# Designing a minibinder against a zymogen granule membrane protein 16-like target

The target is the zymogen granule membrane protein 16-like protein of *Monodelphis domestica*, a member of the jacalin-like lectin family; the sequence may cover only one of its domains. The binder is a 93-residue minibinder. Every structure here was computed, and whether a change helped or hurt binding is likewise a prediction that no experiment has tested.

Target sequence: MLALALLALLCVSAESVQPRESSYNGEYGGEGGEPFSHSGNQLDGPITAIRIRVNRYYIVGLQVRYGKEWSNYVGGSQGNLEEILLFPGESIIHVSGRYKYHVLQLVFVTDMGRYLLFGKATGTSFNAAPLYPNTVLRFLSGRSGSLINAIGFHWDAYPQ

Starting binder sequence: MQEIDLKTFEVEFEGEKYTLQIFRLGRGPNLRITPVDDPDRSLTIPLTQDELEKLLATTDLDEALRILELLEHEYPFYFFDFFRRNRRRRRRR

Backbone model:
Amino acid sequence: MLALALLALLCVSAESVQPRESSYNGEYGGEGGEPFSHSGNQLDGPITAIRIRVNRYYIVGLQVRYGKEWSNYVGGSQGNLEEILLFPGESIIHVSGRYKYHVLQLVFVTDMGRYLLFGKATGTSFNAAPLYPNTVLRFLSGRSGSLINAIGFHWDAYPQ
Amino acid sequence: MQEIDLKTFEVEFEGEKYTLQIFRLGRGPNLRITPVDDPDRSLTIPLTQDELEKLLATTDLDEALRILELLEHEYPFYFFDFFRRNRRRRRRR
């Protein structure tokens, strides 16, 4: 009787207990623009490529590839567009950058020691990293208009 | 942190000219591909050590084009999306 009840409790506890793995950093930037979120896009897979549009002063726009599918483009249309691919299975583990009323610089760091650098080192610095071990950048959110006004970073376990 | 340029050259691929930059940023070697006729767009592909060594060793544009053809076979969706949009945009100007 007691041993069966204890086994049932242990089974239920093991199945219902999950380590906490999600975390968020942000929002970095100003208060203007319209909100965007790639929360739904993460269902298509891990981040596999990043497009950033930059001009002389600003991060103008962005688009992210999740698995095989691109997010909608957000931000403005003026500036140079740079697309950077990741290796299969490569993950972003840290982001740093700069902002004022808008996002000015983004630097992504990967678990293969690669850097993805956009924009210029001016403005207020930030550093974004996951709260929990063994988690990676899963999706972005922020605010945009004719530029990227603000950005936030969502960390979780690599998708299985 | 700054890019460390290793090699830069120009190739013609399927009738279009491209600037190819081999560089490091952090530990990772990269190939940046920029259409000469649309320099406001670039595509950066990560390189393996083997690909880096082959690209750095070549002094022959034909061998560089062969390496680019192999990369196109490895990343067909990226090359198709990047280069086809560039060609369509150019024709509509």
């Amino acid at each position: 009787m007691l041993a069966l009840a204890l086994l049932a409790l242990l089974c239920v506890s093991a199945e219902s207990v999950q380590p906490r793995e999600s975390s968020y950093n942000g929002e970095y930037g100003g208060e203007g623009g319209e909100p965007f979120s790639h929360s739904g896009n993460q269902l298509d897979g891990p981040i596999t490529a990043i497009r950033i549009r930059v001009n002389r002063y600003y991060i103008v726009g962005l688009q992210v590839r999740y698995g095989k599918e691109w997010s909608n483009y957000v931000g403005g249309s003026q500036g140079n567009l740079e697309e950077i691919l990741l290796f299969p299975g490569e993950s972003i583990i840290h982001v740093s950058g700069r902002y004022k009323y808008h996002v000015l610089q983004l630097v992504f760091v990967t678990d293969m020691g690669r850097y993805l650098l956009f924009g210029k080192a001016t403005g207020t610095s930030f550093n974004a990293a996951p709260l929990y071990p063994n988690t990676v950048l899963r999706f972005l959110s922020g605010r945009s208009g004719s530029l990227i006004n603000a950005i936030g970073f969502h960390w979780d376990a690599y998708p299985q | 942190m700054q890019e460390i340029d290793l090699k830069t050259f120009e190739v013609e691929f399927e009738g279009e000219k491209y600037t190819l930059q081999i560089f490091r940023l952090g530990r990772g070697p990269n190939l940046r591909i920029t259409p000469v006729d649309d320099p406001d767009r670039s595509l950066t592909i990560p390189l393996t050590q083997d690909e880096l060594e082959k690209l750095l060793a070549t002094t022959d544009l034909d061998e560089a084009l062969r390496i680019l053809e192999l990369l196109e076979h490895e990343y067909p969706f990226y090359f198709f999306d990047f280069f086809r949009r560039n060609r369509r945009r150019r024709r509509r100007r």

The starting design lay along an exposed target strand, L81 to L85. Binder residues D40, S42 and T44 formed backbone-to-backbone hydrogen bonds with it, extending the sheet. Around this core, binder L43 and P46 covered target E83, L85 and F87, while M1 and L25 rested on target Y115. Binder N30 hydrogen-bonded to target R114, and R32 paired with target E82. On helix 3, binder Y78 covered target A49, R65 and L85 and hydrogen-bonded to R65, and D81 formed a salt bridge with target R51. Binder R85 sat near that same R51, like charge facing like.

## Step 1: L25Y + S42G

This step changed a loop residue and a strand residue. By the model's reckoning, the L25Y + S42G variant was a far weaker binder than the working design, which stayed as it was. L25 had rested on target Y115, and the backbone of S42 had bonded to target L81 and E83. The variant could not be placed reliably, so its new contacts are unknown. Glycine's flexibility may have loosened the edge strand, but the two mutations were not separated.

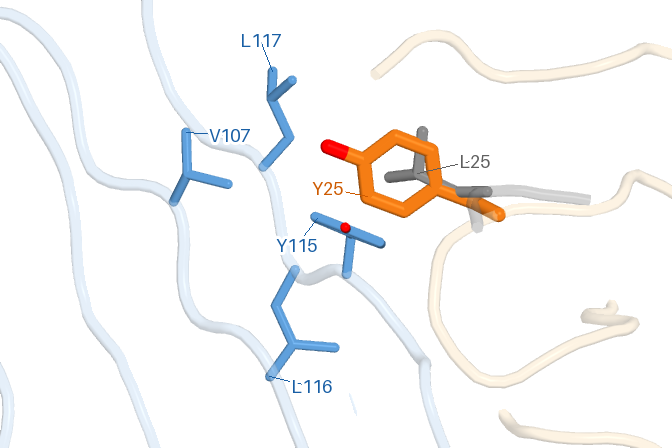
L25Y, with the old side chain gray, the new one orange and target residues such as Y115 and L117 blue; the variant is laid onto the earlier design's pose. Dashes in these pictures mark polar contacts in a single prediction; a bond that most other predictions lack is treated as absent in the text.

## Step 2: T48R + Y78L

Here a loop threonine became arginine and a helix 3 tyrosine became leucine. Compared with the working design, the T48R + Y78L variant was predicted to be much worse, and neither mutation was kept. T48 had touched target F87; Y78 had covered target A49, R65 and L85 and hydrogen-bonded to R65. No trustworthy pose emerged. Leucine cannot make a side-chain hydrogen bond, and arginine brings charge to an aromatic neighbor, so either could plausibly have contributed.

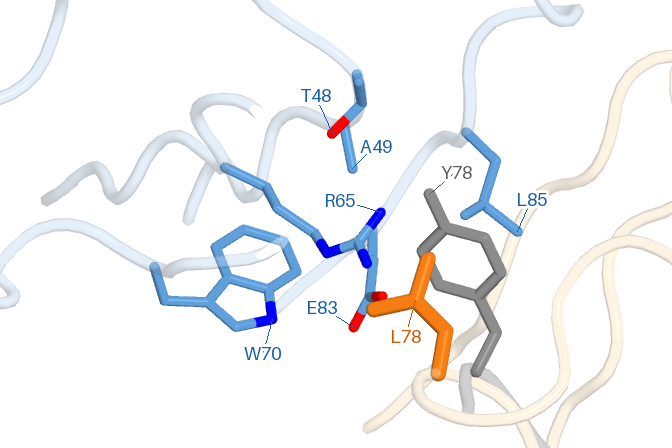
Y78L, shown with target residues including A49, R65 and L85.

## Step 3: N30D + D40G

N30 sits in strand 3, and D40 in the loop leading to strand 4. When N30D + D40G was introduced into the working design, predicted binding to the target improved, and both mutations were carried forward. The hydrogen bond from N30 to target R114 became a salt bridge from D30, while G40 kept the backbone bond to target L81. An acid facing an arginine is a natural match and may explain the gain, though D40G could have shared in it.

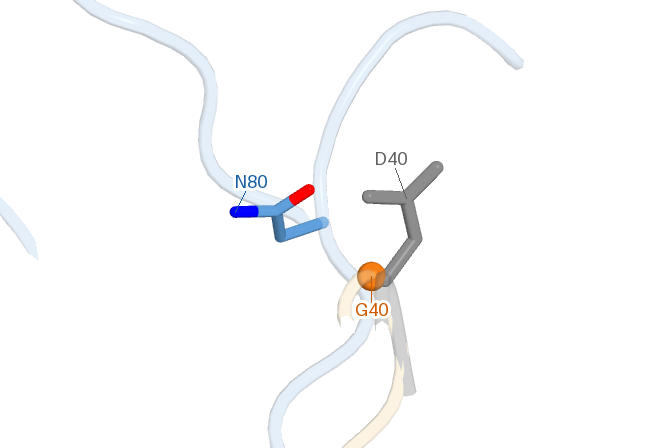
D40G, shown beside target residue N80.

## Step 4: L25M + L43A + E74A

This step altered the loop at 25, strand 4 and helix 2. The L25M + L43A + E74A variant was predicted to be a weaker binder than the working design, so it was set aside. In the working design, L25 also bonded through its backbone to target Y115 and touched L117; M25 kept only the packing on Y115. L43 had covered target E83 and L85, but A43 made just a glancing contact with E83. A74 gained a slight touch on L85, and binder F82 came to rest on target R51. Lost nonpolar surface at 43 is a reasonable suspect, not a proven one.

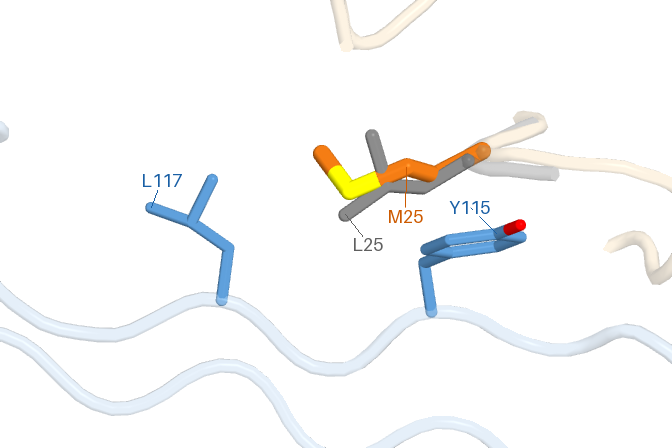
L25M, shown with target residues Y115 and L117.

## Step 5: M1Q + L25I + G28N

All three mutations fell in loops near target Y115. The predicted outcome for M1Q + L25I + G28N was a large loss of affinity, and the working design was retained. Q1 and I25 still lay on Y115, but I25 lost its backbone bond there and its contact with L117. N28 gained side-chain hydrogen bonds to the backbone of target M112 and G113 and packed on R114. Meanwhile, the neighboring R27 lost its backbone bond and packing at G113. The new bonds may not have repaid those losses; the contacts do not settle which mutation was responsible.

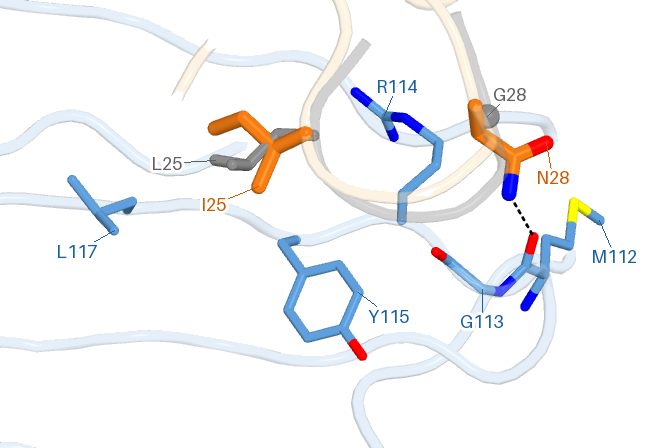
L25I and G28N, shown with target residues M112, G113, R114, Y115 and L117.

## Step 6: E10T + A64V + F77E

These positions lie in strand 1, helix 2 and helix 3. Where E10T + A64V + F77E was made, the binder's predicted affinity climbed, and all three mutations joined the working design. None of these residues had a steady target contact before or after, so the interface does not explain the gain. One possibility is that replacing phenylalanine with glutamate removed an exposed greasy side chain, but the three effects were never separated.

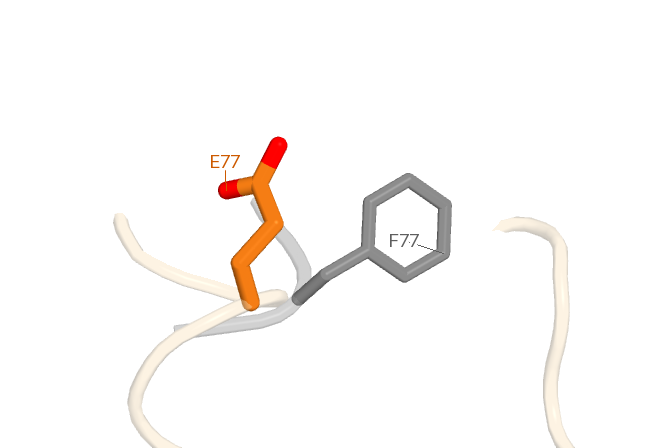
F77E, with no target residue close enough to be drawn.

## Step 7: S42A + L43F + P46E

Three strand 4 residues changed together. By the model's reckoning, the S42A + L43F + P46E variant was a much weaker binder than the working design, which therefore did not change. The backbone of S42 had bonded to target L81 and E83, L43 had covered E83 and L85, and P46 had packed against L85, L86, F87 and R114. The variant's pose was too uncertain to show what replaced them. Glutamate is a poor match for the nonpolar part of that last group, which may have mattered.

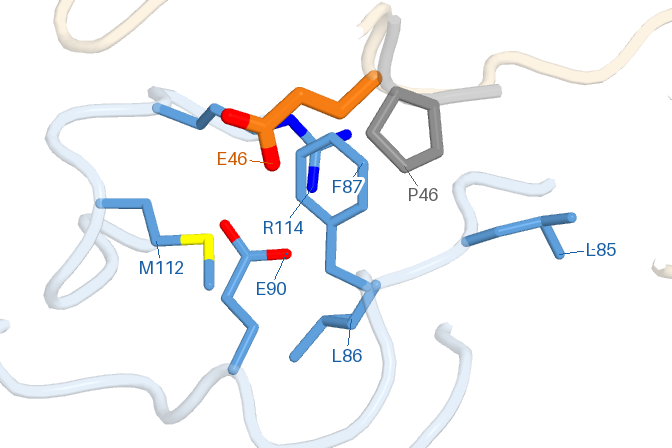
P46E, shown with target residues including L85, L86, F87 and R114; the variant is laid onto the earlier design's pose.

## Step 8: Y78P

This was a single mutation, on helix 3. Compared with the working design, the Y78P variant was predicted to be better, and P78 was carried forward. That is surprising from the contacts alone: Y78 had covered target A49, R65 and L85 and hydrogen-bonded to R65, whereas P78 kept only L85. The visible interface shrank, so the benefit probably came from something the contact list does not capture, perhaps proline's rigidity.

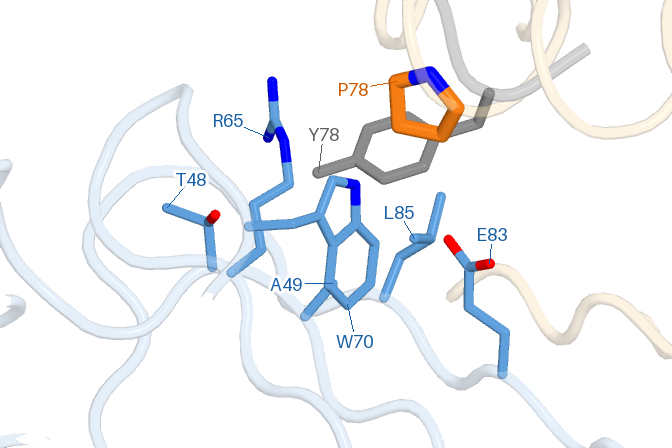
Y78P, shown with target residues including A49, R65 and L85.

## Step 9: R27N + S42H + P46F

One loop residue and two strand 4 residues changed. When R27N + S42H + P46F was introduced into the working design, predicted binding to the target declined sharply, and none of the three was kept. R27 had used its backbone to bond to target G113 and had also packed there. S42 had paired with target L81 and E83, and P46 had covered L85, L86, F87 and R114. With no dependable pose, the fate of these contacts is unknown. The bulkier side chains at 42 and 46 may have fitted poorly along the strand.

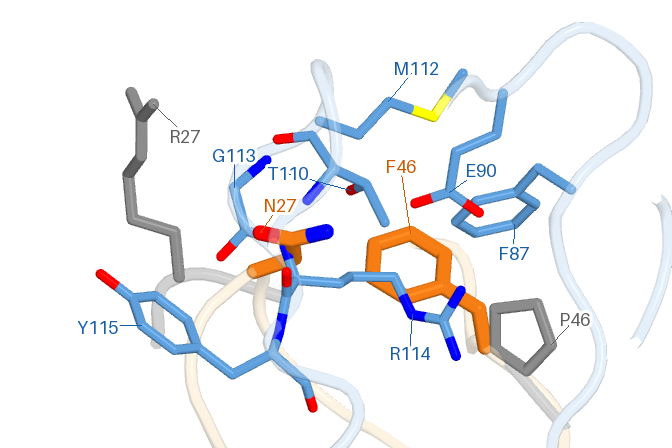
R27N and P46F, shown with target residues including F87, G113, R114 and Y115; the variant is laid onto the earlier design's pose.

## Step 10: L25I

This step tested L25I alone. The variant was predicted to be no different from the working design in binding, and L25 was retained. I25 still packed on target Y115 but lost the backbone bond to Y115 and the contact with L117. Isoleucine is as nonpolar as leucine and of the same size, which may be why the cost was negligible.

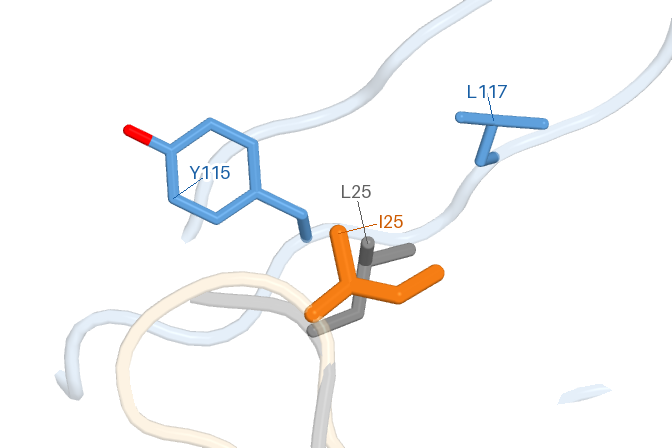
L25I, shown with target residues Y115 and L117.

## Step 11: L25I + R27L + E69D

L25I returned with a second loop mutation and one on helix 2. The predicted outcome for L25I + R27L + E69D was no change in affinity, and the working design stood. I25 again kept only its packing on target Y115. L27 preserved both the backbone bond and the packing at target G113, suggesting that arginine's charge was not essential there. Residue 69 had no steady target contact in either form.

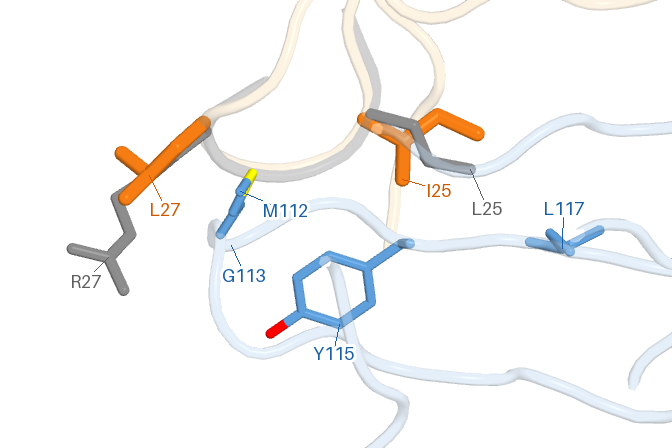
L25I and R27L, shown with target residues M112, G113, Y115 and L117.

## Step 12: L25I + H73A

This time L25I was paired with a helix 2 mutation. Where L25I + H73A was made, the binder's predicted affinity was preserved, and the working design was left alone. I25 behaved as before, resting on target Y115 without the backbone bond or the L117 contact. Neither H73 nor A73 steadily touched the target, which fits the neutral result.

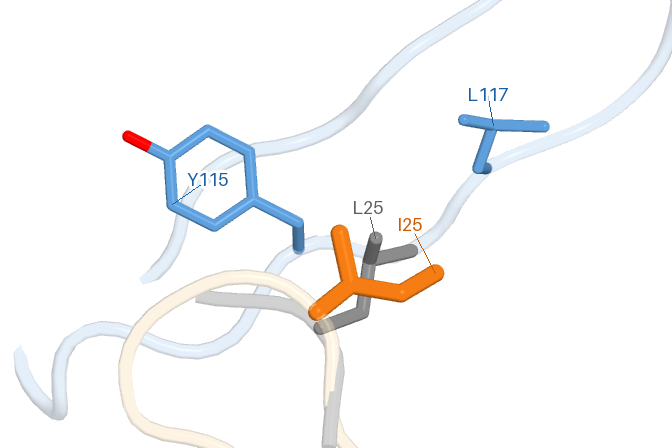
L25I in the variant that also carries H73A, shown with target residues Y115 and L117.

## Step 13: G26Y + S42M + L43W

Larger side chains were placed at one loop position and two strand 4 positions. By the model's reckoning, the G26Y + S42M + L43W variant was a far weaker binder than the working design, and it was not adopted. G26 had only grazed target G113 and Y115, S42 had paired through its backbone with L81 and E83, and L43 had covered E83 and L85. The model found no reliable placement for the variant. Crowding is a plausible cause, though it cannot be assigned to one residue.

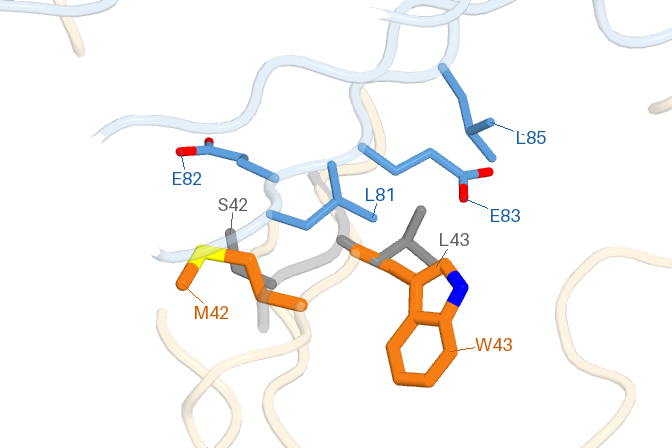
S42M and L43W, shown with target residues L81, E82, E83 and L85.

## Step 14: D81E

This single mutation lengthened an acidic side chain on helix 3. Compared with the working design, the D81E variant was predicted to be equivalent, and D81 stayed. Both acids formed a salt bridge with target R51. D81 also lay near the like-charged target E83, a clash not seen with E81. Keeping the negative charge opposite R51 probably accounts for the even result.

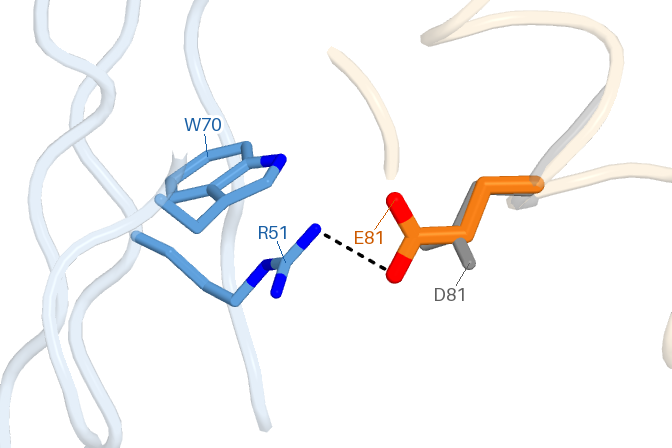
D81E, shown with target residues R51 and W70.

## Step 15: M1E + L25I + Y75D

Three loop positions changed, two of them to acids. When M1E + L25I + Y75D was introduced into the working design, predicted binding to the target declined severely, and the trio was dropped. E1 and I25 still lay on target Y115. Y75 had covered target L85 and P88; D75 instead formed a salt bridge with R65. That new charge pair may not have made up for the lost nonpolar cover, although M1E could also have contributed.

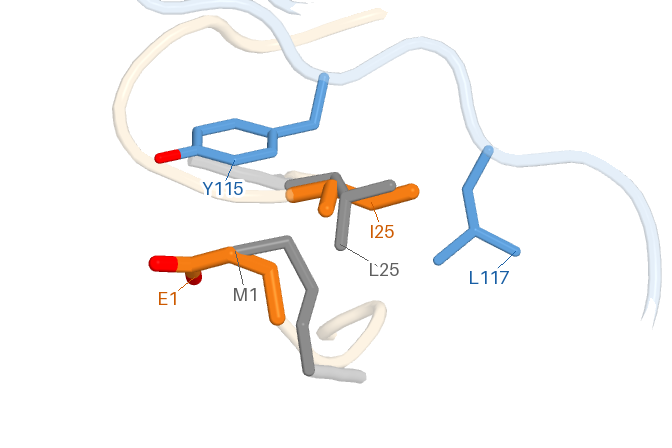
M1E and L25I, shown with target residues Y115 and L117.

## Step 16: D30N + G40D

This step restored the starting residues at two positions. The D30N + G40D variant was predicted to be a weaker binder than the working design, so D30 and G40 remained. The salt bridge to target R114 reverted to a hydrogen bond, while residue 40 kept its backbone bond to target L81. R27 also lost its packing on target G113. The weaker charge match at R114 is a likely factor, but the pair was again tested together.

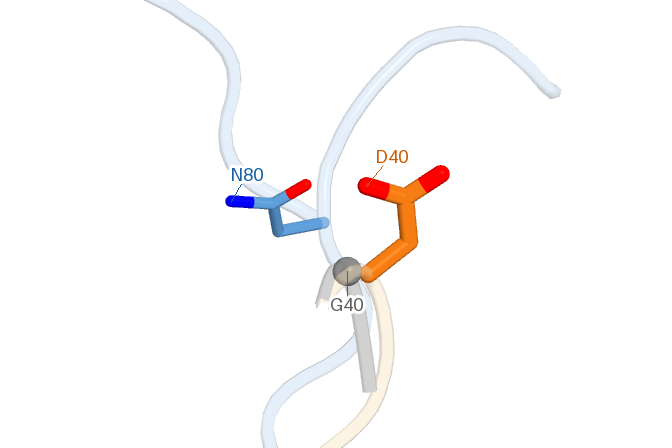
G40D, shown beside target residue N80.

## Step 17: R27K + S42A + L47Y

Two loop residues and one strand 4 residue changed. The predicted outcome for R27K + S42A + L47Y was a large loss of affinity, and the working design was unchanged. R27 had bonded and packed at target G113, S42 had paired with L81 and E83, and L47 had only brushed F87. The pose could not be trusted, and the old contacts do not reveal which mutation did the damage.

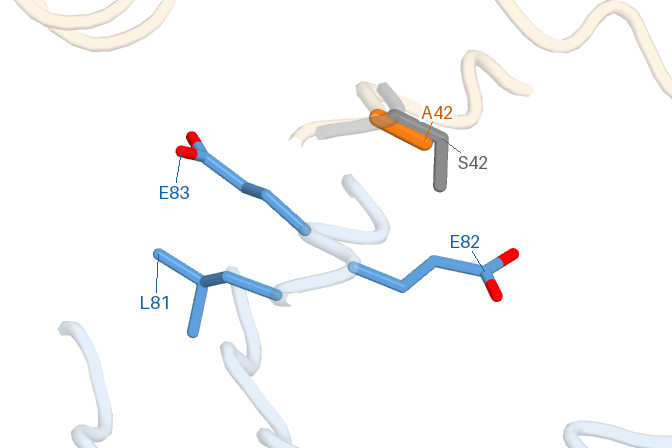
S42A, shown with target residues L81, E82 and E83.

## The final design

The best design was the one reached with Y78P, also carrying N30D, D40G, E10T, A64V and F77E. It was predicted to bind far better than the starting design.

Final binder sequence: MQEIDLKTFTVEFEGEKYTLQIFRLGRGPDLRITPVDDPGRSLTIPLTQDELEKLLATTDLDEVLRILELLEHEYPEPFFDFFRRNRRRRRRR

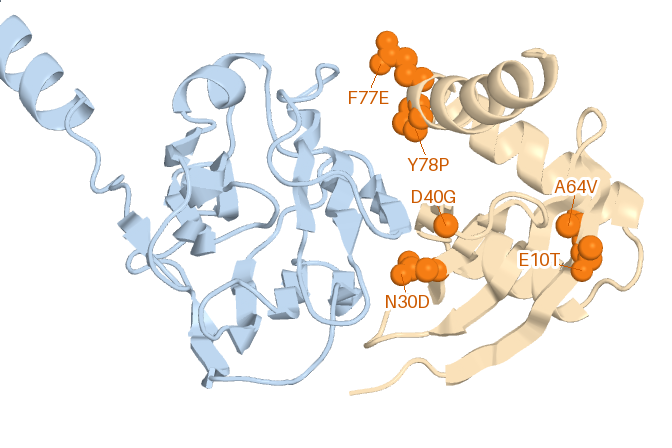
The whole final complex, with the target pale blue, the binder pale orange and the side chains that differ from the start as orange spheres.

## What this target wants from a binder

The predictions favor a binder strand that pairs with target L81 to L85 through the backbone of residues 40, 42 and 44. Glycine served well at 40. S42 is best left alone: every variant that changed it fared far worse, though always with other mutations present.

Beside that strand, the target offers a nonpolar surface. Leucine at 43, proline at 46 and tyrosine at 75 suit it; the alternatives tried all came in losing combinations, so their individual costs remain uncertain. At 25, leucine and isoleucine appear interchangeable against Y115. At 27, leucine can replace arginine while keeping the contact with G113.

Charge should answer charge. An acid at 30 suits target R114, and either acid at 81 suits R51. In the final pose, E77 also pairs with target R65. Yet D75 reached R65 too, in a variant that fared far worse, so a new salt bridge is no guarantee when nonpolar cover is lost.

Finally, contacts are not the whole story. P78 touched less of the target than Y78 and was still predicted to bind better. The predictions favor protecting the paired strand, matching the arginines with acids, and testing mutations singly wherever the cause matters.